The target was the replication restart DNA helicase PriA from Betaproteobacteria, possibly a single domain of it.

Target sequence: MEKRCPVDQSELQSQGKDWLCPTCATRYRVQGRCLDCGAEMERLQACGASNWFCPRCNELKSRARVETQLVPVRE

Starting antibody Fv, numbered sequentially along each chain: VH: EVQLVESGGGLVQPGGSLRLSCAASGFTFDDDLYNWVRQAPGKGLEWVSYIVDKVHLFYYADSVKGRFTISRDNAKNSLYLQMNSLRAEDTAVYYCARYVYDPEDDRLRNHWGQGTLVTVSS VL: DIQLTQSPSSLSASVGDRVTITCQASQDIGDDVNWYQQKPGKAPKLLIYDGPNLLTGVPSRFSGSGSGTDFTFTISSLQPEDIATYYCQQLFDLKHPTFGGGTKVEIK

Backbone model:
């Protein structure tokens, strides 16, 4: 899966759970939103079949039920 | 390296109970997803149960719900399946399986034990 | 529960042949499908996860494709070591992540 900077289309570099644009130095994080209920989701590090947990639904959600986006990391 | 070893299988009469264990080594974590998957002789794979202990999630196939209980003991790095009210159709090889996502490259890693045989027969 | 129907239930092919296995879901499951290989007498082994993603160390002759209800697993050039039964599994309904019935692959 390839991730690109939303501003300049540079290929992002992985930094733990964040992604760094080498051109503009902006750091991004993948944010997940539950398509069933709209809640912001928790990404579990060691969860197999899916690593997205919806705390409102109290269940794991498949990738098809998660909307993801790159959001800038704020200090 | 992660290794999974199942134990506790054997011959049991209908209505009996068994407790399966899956010992993990090489190891890491509380928030792994652990599965039990079974395979009746000459048949396909059937998912039985999984646990995600960190968020207290427990799910069971309808065929075993109310009779089987999945649990973890993090101090012993072990997964368990308590099987009660056993039926002939529970005869199978029982596998434990673990899934882990690597957060740095978004890659899934998957580990299976070699299985333990449960035979439910008069 | 979501039903997965694999076709064919078994097949025989020659070394070097392209082998295609299908998995049909009873409802739209996006691309939330895993594929497993199980060699005789061994535990299953994950090959392809979350749609088309090849697990590290799996040969590139294996691939998976499809979305919605129809999914395809392909071995581009069958090798002797690929004798196994192959299973799909849906991961759309994670309360009951059901398997398909399996497809046995043999060499002629």
């Amino acid at each position: 899966m390839e991730k690109r900077c939303p501003v300049d289309q540079s290929e992002l570099q992985s930094q733990g759970k964040d992604w760094l644009c080498p051109t503009c130095a902006t750091r991004y994080r993948v944010q997940g939103r539950c398509l069933d209920c709209g809640a912001e989701m928790e990404r579990l590090q060691a969860c197999g079949a899916s690593n997205w947990f919806c705390p409102r639904c109290n269940e794991l959600k498949s990738r098809a039920r998660v909307e993801t986006q790159l959001v800038p990391v704020r200090e | 390296e992660v290794q999974l070893v199942e134990s506790g299988g054997g011959l049991v009469q209908p209505g009996g109970s068994l407790r399966l264990s899956c010992a993990a080594s090489g190891f890491t974590f509380d928030d792994d997803l652990y599965n039990w998957v079974r395979q009746a002789p000459g048949k396909g794979l059937e998912w039985v149960s999984y646990i995600v202990d960190k968020v207290h999630l427990f799910y069971y196939a309808d065929s075993v719900k109310g009779r089987f209980t999945i649990s973890r003991d993090n101090a012993k790095n072990s997964l368990y399946l308590q099987m009660n009210s056993l039926r002939a159709e529970d005869t199978a090889v029982y596998y434990c399986a673990r899934y882990v996502y690597d957060p740095e490259d978004d890659r899934l890693r998957n580990h299976w034990g070699q299985g333990t045989l449960v035979t439910v027969s008069s | 529960d979501i039903q997965l129907t694999q076709s064919p239930s078994s097949l025989s092919a020659s070394v070097g042949d392209r082998v295609t296995i299908t998995c049909q879901a009873s409802q739209d499951i996006g691309d939330d499908v895993n594929w497993y290989q199980q060699k005789p007498g061994k535990a299953p082994k994950l090959l392809i996860y979350d749609g088309p993603n090849l697990l590290t160390g799996v040969p590139s002759r294996f691939s998976g494709s499809g979305s919605g209800t129809d999914f395809t697993f392909t071995i581009s050039s069958l090798q002797p070591e690929d004798i196994a039964t192959y299973y799909c599994q849906q991961l759309f309904d994670l309360k009951h992540p059901t398997f398909g019935g399996g497809t046995k692959v043999e060499i002629k």

All structures and binding changes described here were computed, not measured.

## Candidate 1: heavy 57

Mutating L to N at heavy position 57, in CDR-H2, was predicted to be deleterious. The leucine had rested against target F53, N58, E59 and L60. The mutant could not be placed reliably, but a polar amide plausibly suited this partly hydrophobic patch less well.

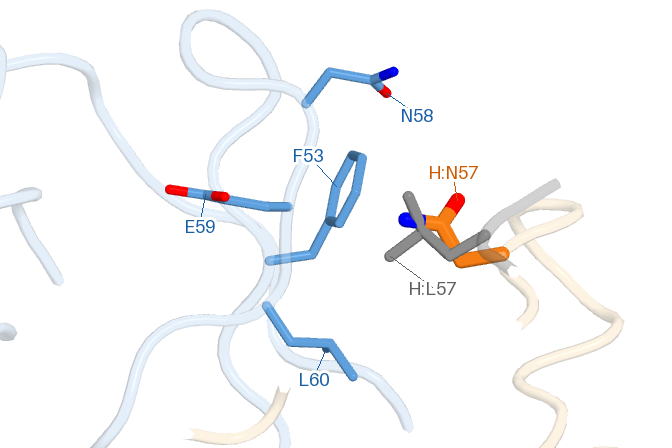
L to N at heavy position 57 near target F53, N58, E59 and L60, with the old side chain gray, the new one orange and the target blue. Throughout, dashed lines are the polar contacts of just the one model drawn; the discussion ignores those that don't recur across predictions.

## Candidate 2: heavy 52

V to L at heavy position 52, in CDR-H2, was computed to be neutral. Valine had grazed target L44, C47 and L60, and the longer leucine settled against L44 and L60. Heavy E104 lost its backbone hydrogen bond to target S14, perhaps offsetting the gain.

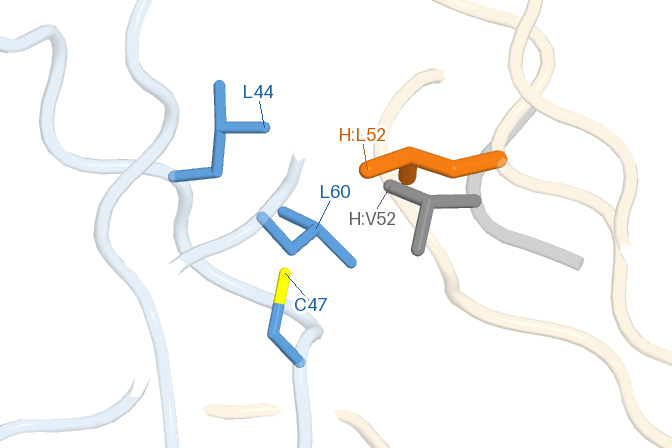
V to L at heavy position 52, with target L44, C47 and L60.

## Candidate 3: heavy 55 and 108, light 94

This candidate combined V to L at heavy position 55, L to T at heavy position 108 and L to Y at light position 94. Predicted affinity decreased. The original residues had covered target L44 and F53, G48, and L60 and K61, respectively. With the new pose uncertain, no single mutation could be blamed.

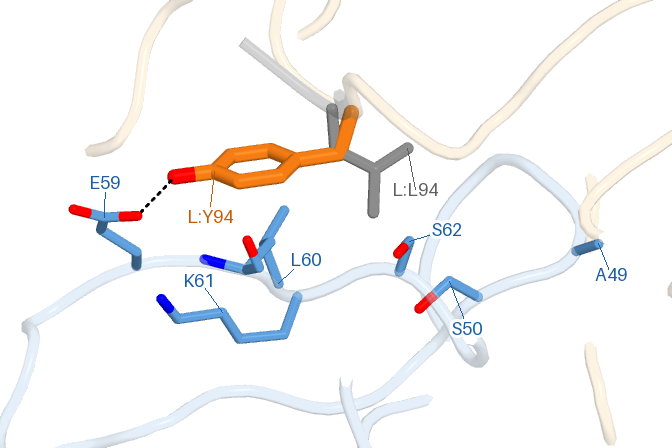
L to Y at light position 94, with target L60, K61 and S62.

## Candidate 4: light 32 and 92

D to E at light position 32 and F to H at light position 92 left predicted affinity essentially unchanged. In CDR-L1, the glutamate traded a hydrogen bond to target S62 and a salt bridge with R63 for packing and a backbone hydrogen bond at R63. In CDR-L3, histidine only brushed target S62 and A64, whereas phenylalanine had lain against A64 and R65. A new salt bridge from heavy K54 to target E42 may have compensated.

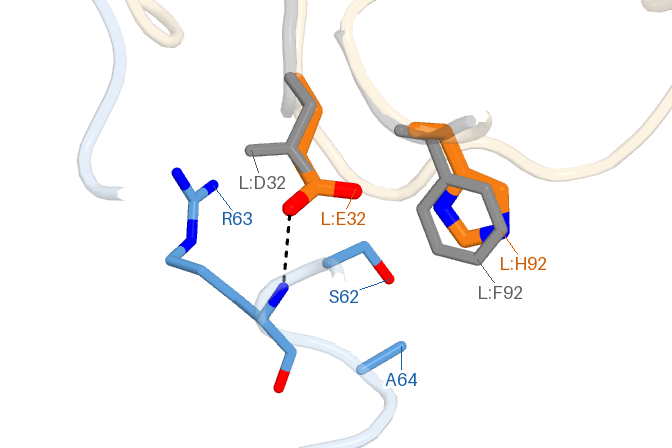
D to E at light position 32 and F to H at light position 92, with target S62, R63 and A64 and the old binder overlaid on the new pose.

## Candidate 5: heavy 100 and 106, light 94

V to E at heavy position 100, D to Q at heavy position 106 and L to V at light position 94 were together predicted to be neutral. Position 100 stayed marginal. The glutamine, in CDR-H3, gained hydrogen bonds to target W19 and the G16 backbone, while light V94 kept target L60 but exchanged K61 for S62. These added bonds brought no net benefit, and the starting design remained the current lead.

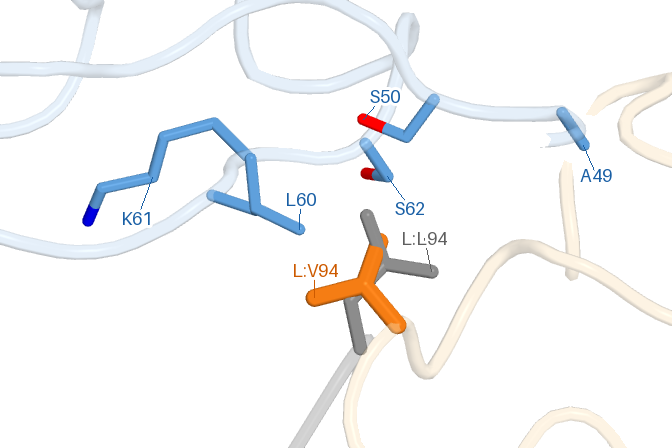
L to V at light position 94, with target L60, K61 and S62.

## Candidate 6: heavy 101 and 103, light 30

Y to W at heavy position 101, P to F at heavy position 103 and G to Y at light position 30 were predicted to stabilize the complex. In CDR-H3, W101 retained the contact with target N51 and added packing and backbone hydrogen bonds at Q45. F103 reached target K17 and R43 as well as Q45, and light Y30 met target A64, where glycine had made no lasting contact. The larger rings probably buried more surface, though their individual shares were unresolved. This candidate became the current lead.

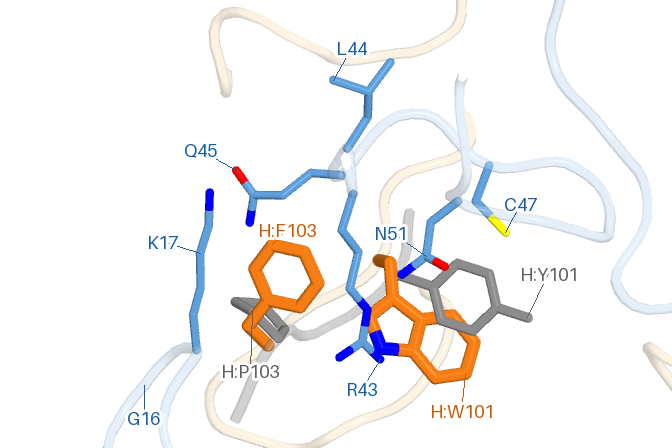
Y to W at heavy position 101 and P to F at heavy position 103, with target K17, R43, Q45 and N51.

## Candidate 7: heavy 31 and 57, light 31

With D to Y at position 31 of both chains and L to F at heavy position 57, the candidate ranked lower than the current lead. Heavy D31, in CDR-H1, had hydrogen-bonded to the backbone of target Q45 and A46, but tyrosine merely skimmed Q45. Heavy F57 kept target F53 and N58 while losing E59 and L60. Light Y31 lay against target R63 and A64 but gave up the salt bridge with R63. Any of these losses could have mattered.

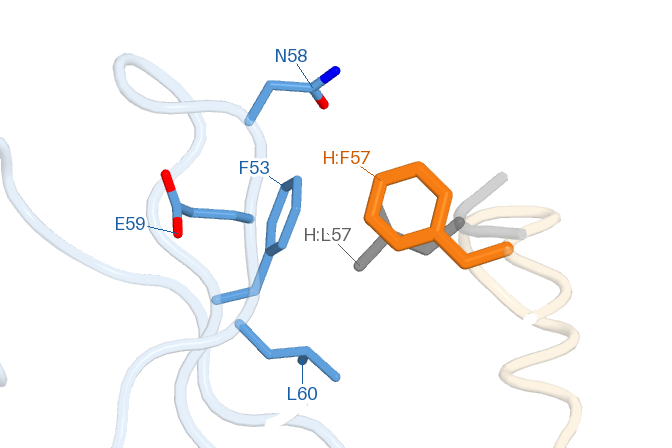
L to F at heavy position 57, with target F53, N58, E59 and L60.

## Candidate 8: heavy 52 and 99

V to Y at heavy position 52 with Y to W at heavy position 99 was computed to be unfavorable. Position 52 shifted from target A46 to L44, and neighboring heavy V55 lost its hold on L44, suggesting crowding in CDR-H2. W99, in CDR-H3, kept target G48 and gained a backbone hydrogen bond with C47, but the pair was not adopted.

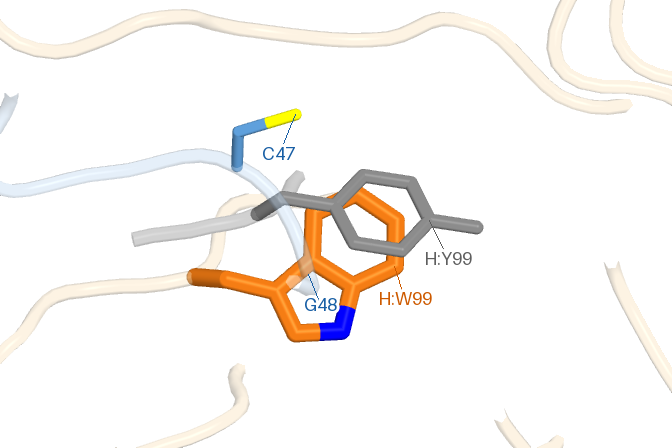
Y to W at heavy position 99, with target C47 and G48.

## Candidate 9: heavy 31, 57 and 103

Three heavy mutations, D to F at position 31, L to G at position 57 and F to W at position 103, were predicted to destabilize the complex. F31 touched target Q45 without the aspartate's hydrogen bonds, and W103 lost target K17. Glycine abandoned the patch around target F53, as did heavy V55. Heavy H56 moved onto it, apparently without making up the deficit.

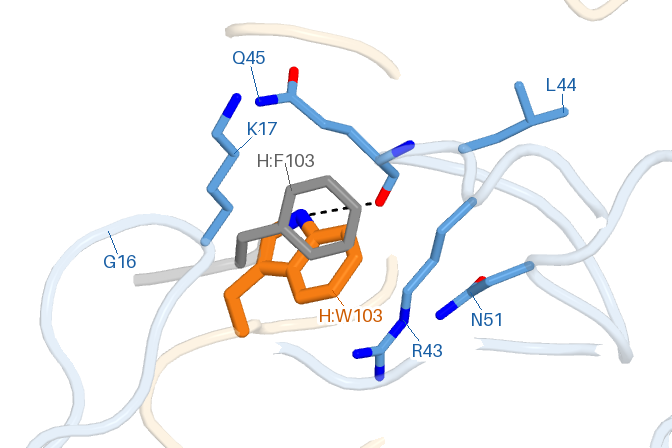
F to W at heavy position 103, with target K17, R43 and Q45.

## Candidate 10: heavy 31, 59 and 102

The heavy mutations D to S at position 31, Y to L at position 59 and D to H at position 102 ranked level with the current lead. Positions 59 and 102 gave up only faint contacts. Serine lost the hydrogen bonds to target Q45 and A46, while heavy K54 gained a salt bridge with target E42. The aspartate's bonds therefore seemed dispensable in this combination.

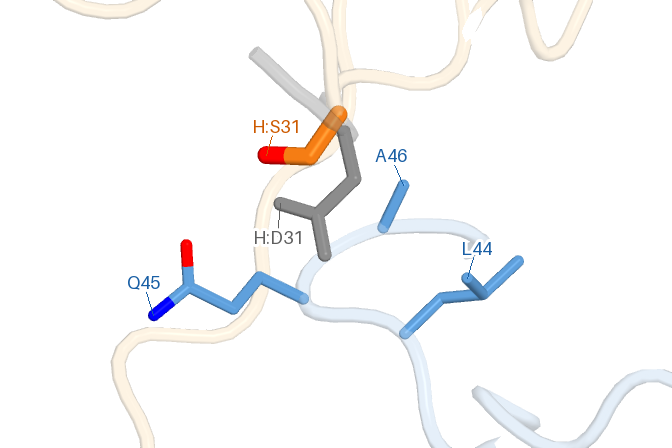
D to S at heavy position 31, with target L44, Q45 and A46.

## Candidate 11: heavy 106, light 32

D to Q at heavy position 106 was paired with D to E at light position 32, and predicted affinity increased. Heavy D106 had hardly reached target R43, whereas glutamine lay against S14 and hydrogen-bonded to the G16 backbone. Light E32 preserved the hydrogen bond to target S62 and the R63 salt bridge, adding packing against both and a bond to the R63 backbone. The extra methylene in each probably supplied useful reach. Both mutations had appeared in neutral candidates, so context evidently mattered. The pair was carried into the current lead.

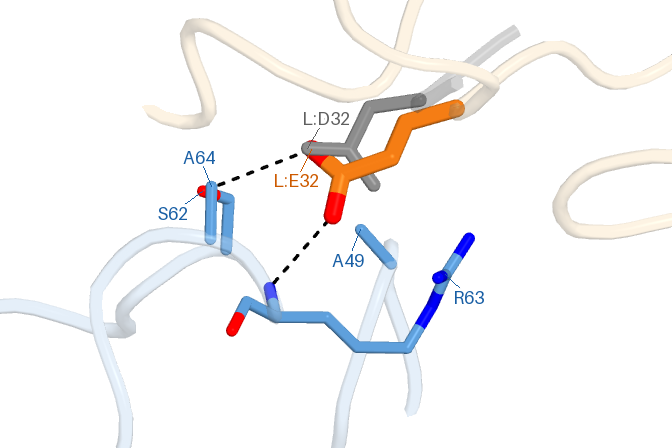
D to E at light position 32, with target S62 and R63.

## Candidate 12: heavy 32 and 34

In CDR-H1, D to E at heavy position 32 and Y to M at heavy position 34 had no clear predicted effect. Position 32 lost slight contacts with target Q45 and A46, and position 34 engaged the target in neither form. Heavy F29 and D31 also lost contacts at target L44 and Q45, without an evident penalty.

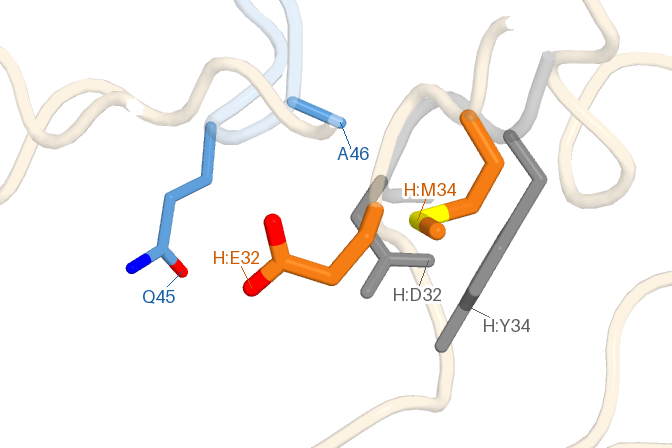
D to E at heavy position 32 and Y to M at heavy position 34, with target Q45 and A46.

## Candidate 13: heavy 33 and 99

L to M at heavy position 33 and Y to W at heavy position 99 were computed to be neutral. Methionine, similarly hydrophobic, reproduced the leucine's contact with target A46. Either ring at position 99 only skirted target Q45 through C47, so the added bulk apparently went unused.

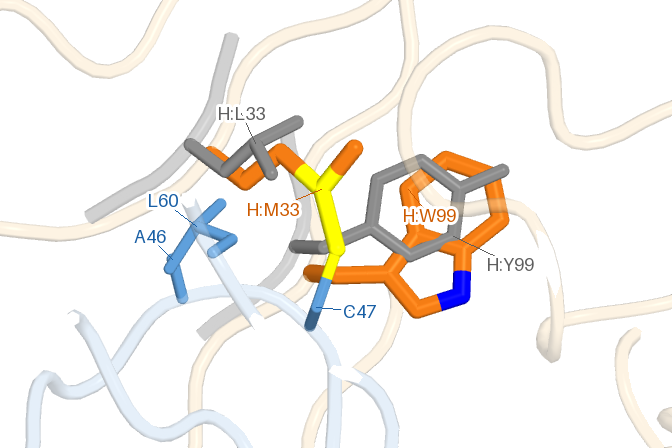
L to M at heavy position 33 and Y to W at heavy position 99, with target A46 and C47.

## Candidate 14: heavy 99, light 92

Combining Y to W at heavy position 99 with F to H at light position 92 left the ranking much as it was. W99 remained peripheral, and histidine again surrendered the packing against target A64 and R65. The contacts did not explain why this loss was tolerated.

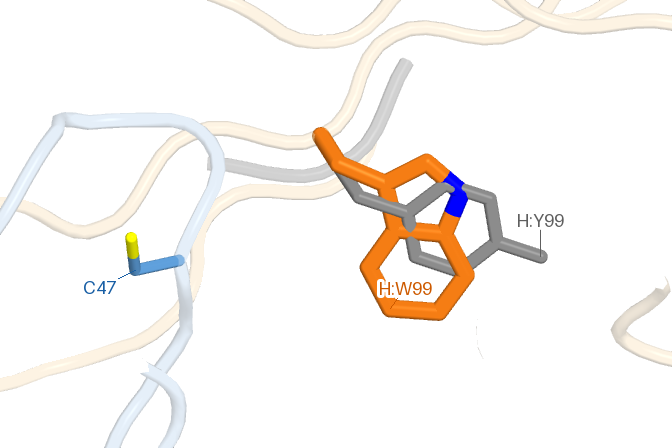
Y to W at heavy position 99, with target C47.

## Candidate 15: light 50

D to E at light position 50, in CDR-L2, was predicted to be beneficial. Aspartate had touched target A49 and formed a salt bridge with R63. Glutamate exchanged that bridge for a backbone hydrogen bond to R63, lay along G48 and A49, and hydrogen-bonded to S50 and the backbone of A49 and S50. Heavy Y99 and W101 also closed onto target G48. The longer side chain probably fitted the exposed backbone of this small-residue loop better, and the mutation was kept.

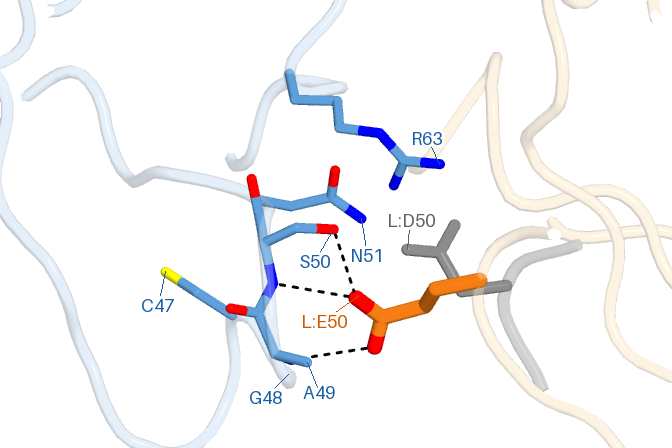
D to E at light position 50, with target G48, A49, S50 and R63.

## What the predictions favored

Candidate 15 was the best design and ranked far higher than the start, with a moderately confident predicted interface. It carried heavy W101, F103 and Q106 and light Y30, E32 and E50.

Final sequence: VH: EVQLVESGGGLVQPGGSLRLSCAASGFTFDDDLYNWVRQAPGKGLEWVSYIVDKVHLFYYADSVKGRFTISRDNAKNSLYLQMNSLRAEDTAVYYCARYVWDFEDQRLRNHWGQGTLVTVSS VL: DIQLTQSPSSLSASVGDRVTITCQASQDIYDEVNWYQQKPGKAPKLLIYEGPNLLTGVPSRFSGSGSGTDFTFTISSLQPEDIATYYCQQLFDLKHPTFGGGTKVEIK

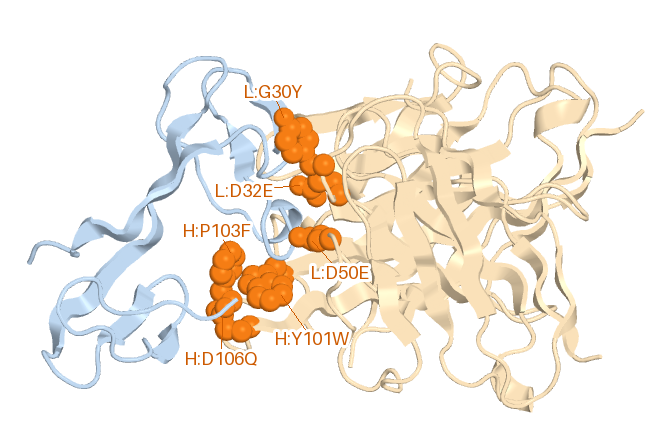
The final complex, with the target pale blue, the binder pale orange and side chains that differ from the start as orange spheres.

The predictions favored aromatics at heavy 101 and 103, around target Q45, and at light 30, beside target A64, although these were gained as a group. They also favored longer polar side chains that could reach target backbone: glutamine at heavy 106 for G16, and glutamate at light 32 for R63 and at light 50 for A49 and S50. Only the last was isolated as a benefit. Light D31 and E32 supplied negative charge for target R63, and light K95 paired with target E59.

Aliphatic residues at heavy 55 and 57 and light 94 covered the surface around target L44, F53 and L60. The predictions argued most clearly against replacing heavy L57, since every candidate that did so ranked lower. Aromatics at heavy 31 and 52 and light 31 and 94 also looked best avoided, though each was tried only alongside other mutations.